Mutating an antibody Fv against a DUF503 protein

The target is a DUF503 domain-containing protein from Deinococci. The site addressed here spans one face of a helix, neighboring strands and their loops, mixing charged side chains with aromatic and other nonpolar ones.

Target sequence: MLGYIGTYTCRLEMPWVDNLKEKRALVRPVVERLKSRFPVSVARLDGLDSHDWEVIGAVTISSDPQWIEETLHKVAEFVAGNGEYRVTDETFDVLPLE

Starting antibody Fv: VH: QVQLVQSGAEVKKPGSSVKVSCKASGGSFRFYYLGWVRQAPGQGLEWMGVINLFYGDTDYPQRFQGRVTITADESTATAYMELRSLRSDDTAVYYCARAQNRGSVNGGFGYWGQGTLVTVSS VL: DIQMTQSPSSLSASVGDRVTITCRASDMIKFYLNWYQHKPGEAPKLLIYSADVLQTGVPSRFSGSGSGTDFTLTINNLQPEDFATYYCQQSYTLPLSFGGGTKVEIK

Antibody residues are marked heavy or light, and all others belong to the target. Numbering runs sequentially along each chain. Every structure and outcome here is a model's prediction, untested by experiment. Each variant is built on and compared with the best so far, called the working design.

The first variant changes F to L at heavy position 31, in CDR-H1, where the ring rests against E69, E70 and H73. The predicted loss is large. The model cannot place this variant reliably, but leucine may be a poor substitute for a broad ring against the helix.

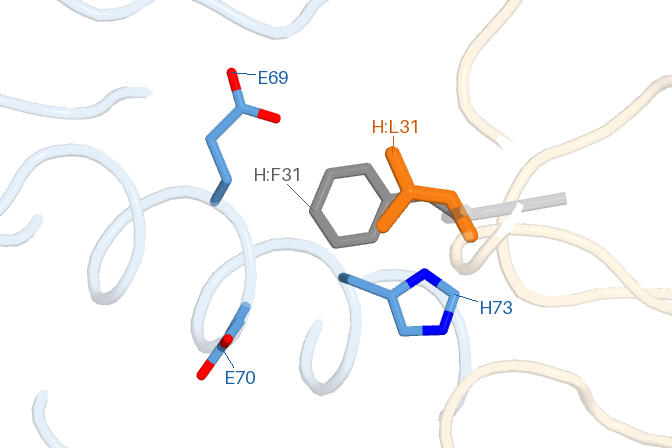
Heavy F to L at position 31 near E69, E70 and H73, with the old side chain gray, the new one orange and target residues blue. In every panel, a dashed line is a polar contact in that particular model; the text goes by what most predictions agree on, which may be fewer bonds.

Next come F to E at light position 31 and V to S at light position 53. The phenylalanine contacts W16, Y85 and R86, and the valine meets T88. The calculation strongly disfavors the pair. No dependable structure emerges; both mutations remove nonpolar surface, and either could be responsible.

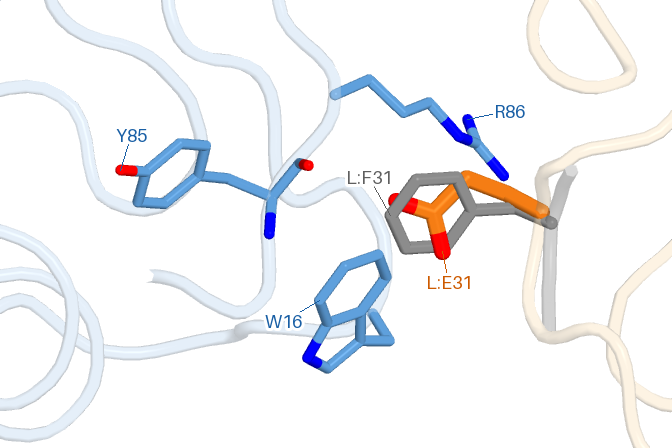
Light F to E at position 31, overlaid on the earlier pose with W16, Y85 and R86.

Changing K to Y at light position 30 replaces a CDR-L1 lysine that forms a salt bridge with E84. This variant is far inferior by the score. Its placement is uncertain, though losing the charge pair is a plausible cause.

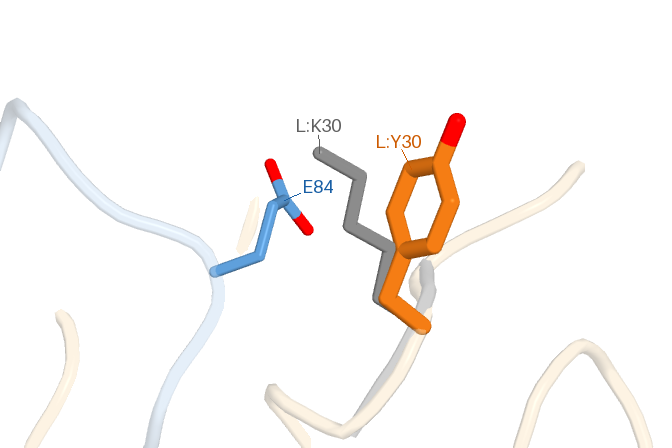
Light K to Y at position 30, overlaid on the earlier pose beside E84.

Another variant combines R to M at heavy position 102, which lies against F92, with F to Y at light position 31, against W16, Y85 and R86. It is predicted to bind worse. There are no trustworthy contacts to explain why, and the two effects cannot be separated.

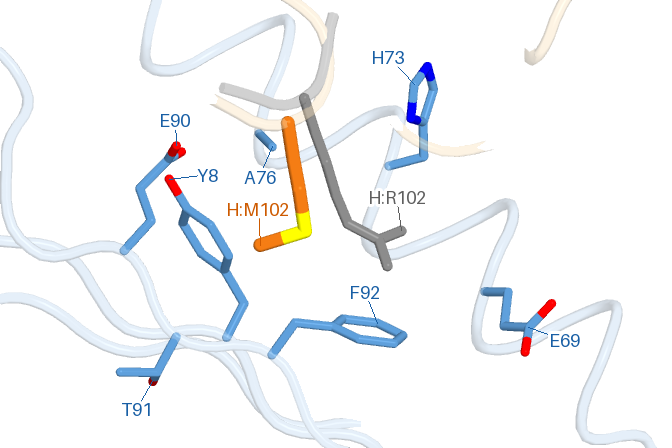
Heavy R to M at position 102, with neighbors including Y8, E90 and F92.

Y to E at heavy position 55 is paired with D to Y at light position 52. The original tyrosine hydrogen-bonds to E77, while the aspartate forms a salt bridge with R86. By the model, binding becomes much less likely. The pose is unresolved, but repulsion from E77 and loss of the salt bridge could each contribute.

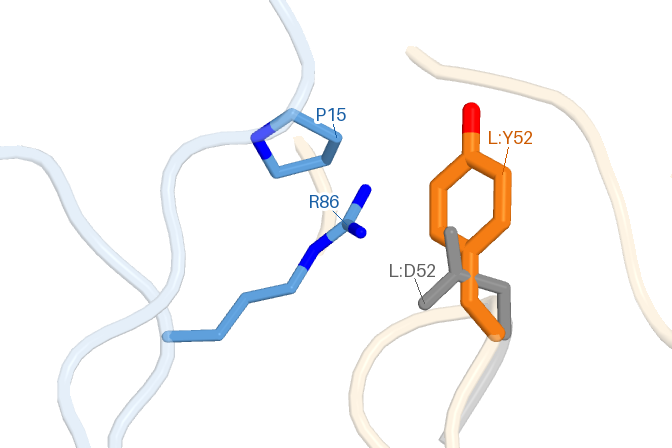
Light D to Y at position 52, overlaid on the earlier pose with P15 and R86.

R to I at heavy position 102 alters only the CDR-H3 arginine that leans on F92. The result is a predicted gain, and this becomes the working design. Isoleucine nestles among Y8, H73, A76, E90 and F92, with a backbone hydrogen bond to E90. A branched nonpolar side chain probably suits this partly aromatic patch better than a long, charged one. Elsewhere, heavy F31 gains packing with F92, heavy F54 with E69 and heavy Y55 with E77. Meanwhile heavy R30 loses its salt bridge to E70, heavy F54 leaves K74, and light V53 leaves T88.

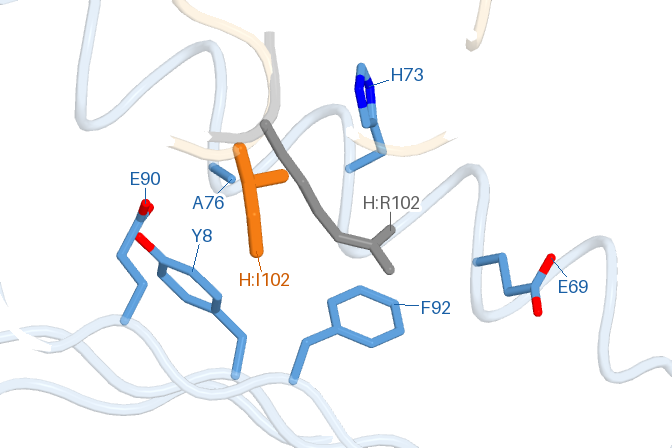
Heavy R to I at position 102 among Y8, E69, H73, A76, E90 and F92.

In CDR-L2, S to D at light position 50 replaces a serine that sits against R86 and makes a backbone hydrogen bond with it. Predicted binding is far worse, with no reliable pose. An acid beside arginine sounds attractive, but light D52 already pairs with R86, and a second carboxylate may crowd or repel the first.

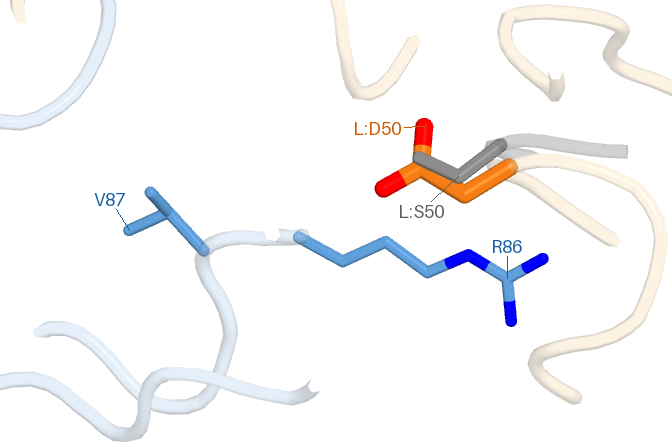
Light S to D at position 50 beside R86 and V87.

V to I at light position 53 enlarges a side chain that now only grazes R86. The score is essentially unchanged, so valine stays. Isoleucine reaches P15 and R86, but light F31 loses W16, perhaps offsetting the added packing.

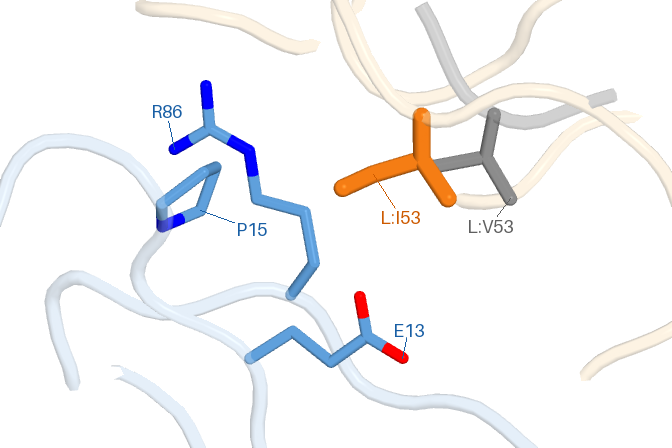
Light V to I at position 53 near E13, P15 and R86.

Back in CDR-H3, G to I at heavy position 103 adds a side chain where glycine brushes H73 and E77. The calculation strongly disfavors it. No convincing complex results, possibly because isoleucine is too bulky so close to the helix.

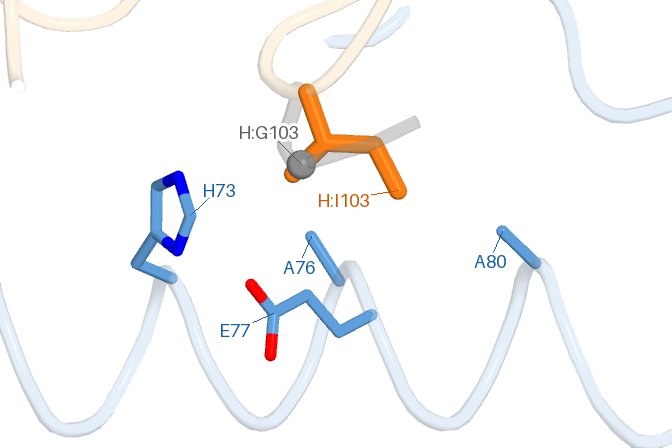
Heavy G to I at position 103 with H73, A76, E77 and A80.

F to L at light position 31 removes the ring that meets W16, Y85 and R86. This variant is inferior by the score. Leucine retains only W16, suggesting that the ring's breadth is needed to cover Y85 and R86.

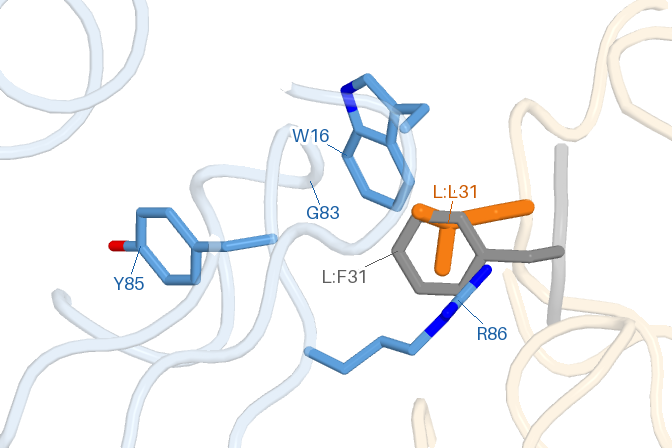
Light F to L at position 31 with W16, G83, Y85 and R86.

G to A at heavy position 103 adds a methyl group to the glycine skimming H73 and E77. The variant is more likely to bind, by the model, and the mutation joins heavy I102 in the working design. Alanine fits against H73, A76 and E77, apparently filling a space too shallow for isoleucine.

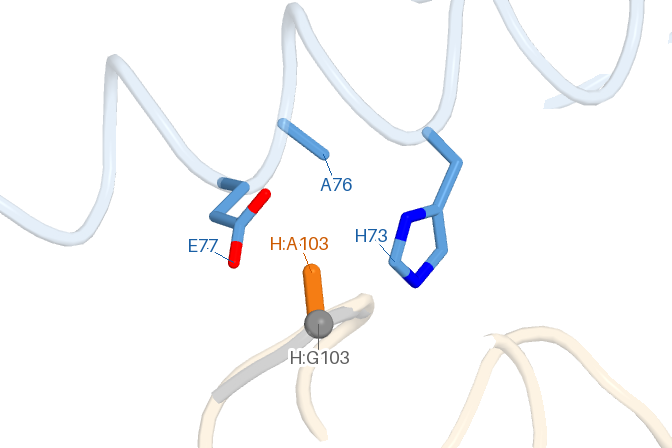
Heavy G to A at position 103 beside H73, A76 and E77.

V to I at light position 53 returns on this background, where valine makes glancing contact with E13 and R86. The calculation has no clear preference, and valine is retained. Isoleucine now lies against R86 and T88, so extra packing here seems to count for little.

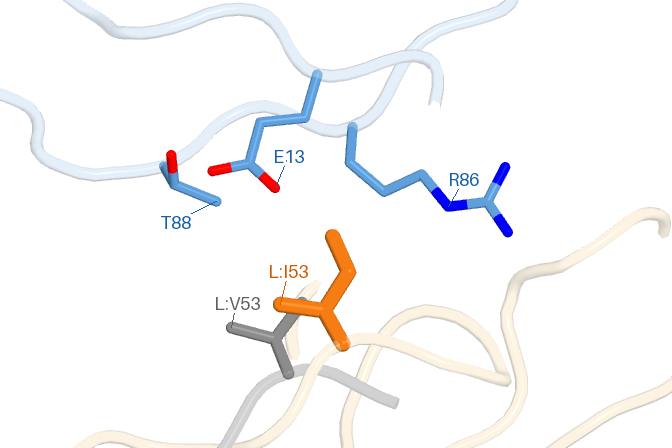
Light V to I at position 53 near E13, R86 and T88.

Y to H at heavy position 33 changes a CDR-H1 residue with no persistent target contact. Predicted binding stays about level, and the mutation is not kept. Histidine finds no steady partner either, which probably explains the indifference.

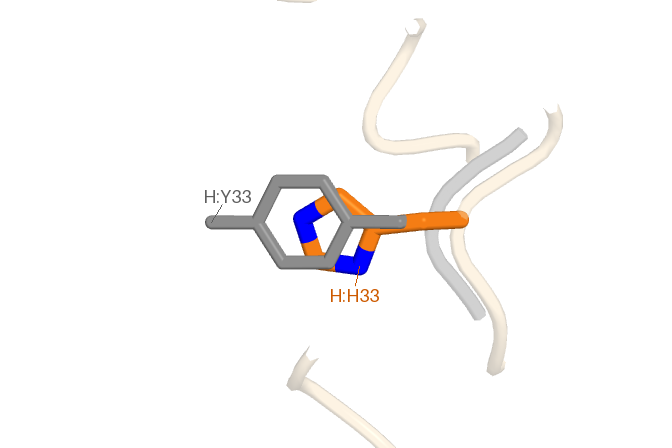
Heavy Y to H at position 33, with no target residue near enough to draw.

A to S at light position 51 adds a hydroxyl to a residue at the fringe of R86. The score hardly moves, so alanine remains. Serine's contact is just as marginal, and the hydroxyl appears to add nothing useful.

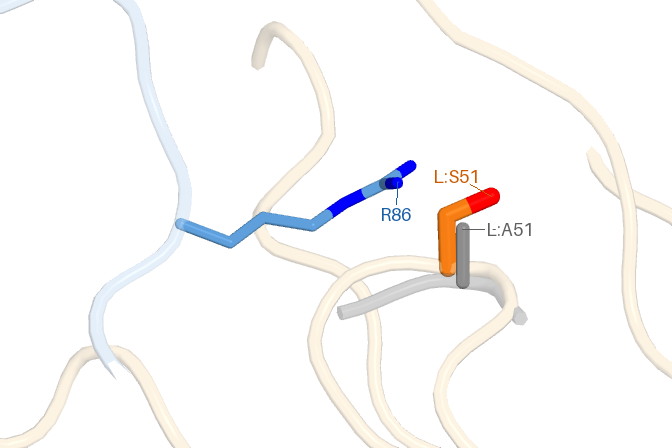
Light A to S at position 51 near R86.

A to N at heavy position 103 replaces the methyl group lying against H73, A76 and E77. A large predicted loss follows. The pose is uncertain, but with both polar asparagine and nonpolar isoleucine disfavored, size is the likeliest limit.

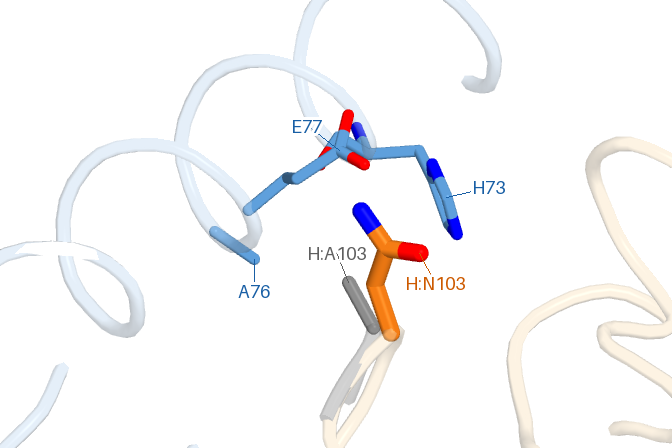
Heavy A to N at position 103, overlaid on the earlier pose with H73, A76 and E77.

F to Y at heavy position 31 comes with N to K at heavy position 106. The phenylalanine contacts E69, H73 and F92, while the asparagine just reaches A80. The pair is superior by the score, and both enter the working design. Tyrosine packs against E69 and F92 and hydrogen-bonds to E69; lysine only skirts A80 and G81. Light V53 settles against R86, while heavy Y55 loses its hydrogen bond to E77 and light F31 loses W16. The new bond to E69 is a plausible reason for the gain, but lysine's charge may also suit this acid-rich site, so neither mutation can take sole credit.

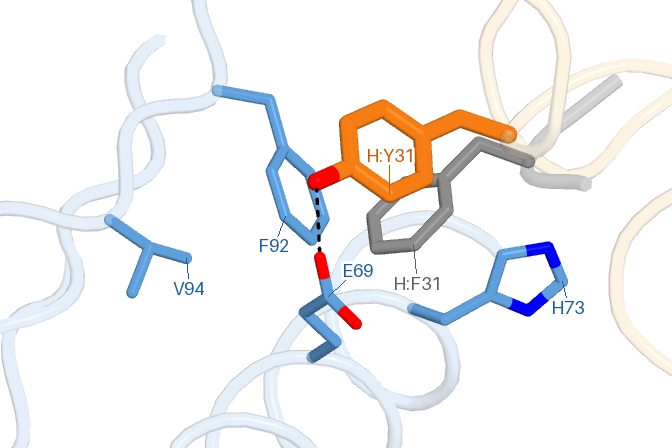
Heavy F to Y at position 31 with E69, H73, F92 and V94.

Y to I at heavy position 31 is combined with D to L at light position 52. The tyrosine bonds to E69 and touches F92, and the aspartate pairs with R86. The calculation disfavors this variant. Isoleucine contacts H73 and F92, and leucine rests on R86, but the hydrogen bond and salt bridge are gone. Either loss could explain the decline.

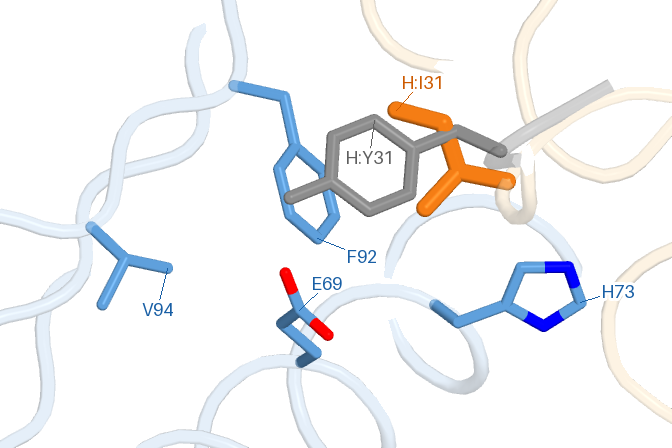
Heavy Y to I at position 31 with E69, H73, F92 and V94.

The best design overall therefore carries heavy Y31, I102, A103 and K106, with the light chain unchanged. It is predicted to bind far better than the start, although confidence in its modelled interface is moderate.

Final sequence: VH: QVQLVQSGAEVKKPGSSVKVSCKASGGSFRYYYLGWVRQAPGQGLEWMGVINLFYGDTDYPQRFQGRVTITADESTATAYMELRSLRSDDTAVYYCARAQNIASVKGGFGYWGQGTLVTVSS VL: DIQMTQSPSSLSASVGDRVTITCRASDMIKFYLNWYQHKPGEAPKLLIYSADVLQTGVPSRFSGSGSGTDFTLTINNLQPEDFATYYCQQSYTLPLSFGGGTKVEIK

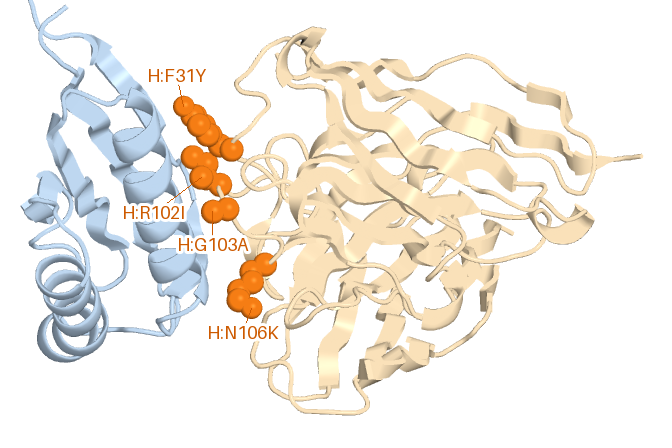
The whole final complex, with the target pale blue, the antibody pale orange and side chains that differ from the start as orange spheres.

Against this target, the predictions favor a branched nonpolar residue at heavy position 102, among Y8, A76, E90 and F92, followed by a small alanine at heavy position 103 against the helix. Heavy position 31 appears to need an aromatic ring, with tyrosine favored when accompanied by heavy K106. Around these, heavy R30 pairs with E69, heavy F54 and Y55 cover the helix, and heavy N101 hydrogen-bonds to E90 and the backbone of V87.

On the light chain, the predictions favor keeping the group around R86: phenylalanine at position 31, serine at 50 and probably aspartate at 52, which is only ever changed alongside another mutation. Lysine is favored over tyrosine at light position 30, although its salt bridge is not among the final contacts. The conservative swaps at light positions 51 and 53 and heavy position 33 matter little. The changes to avoid, by the model, are bulk at heavy position 103, an acid at light position 50, and loss of the ring at position 31 of either chain.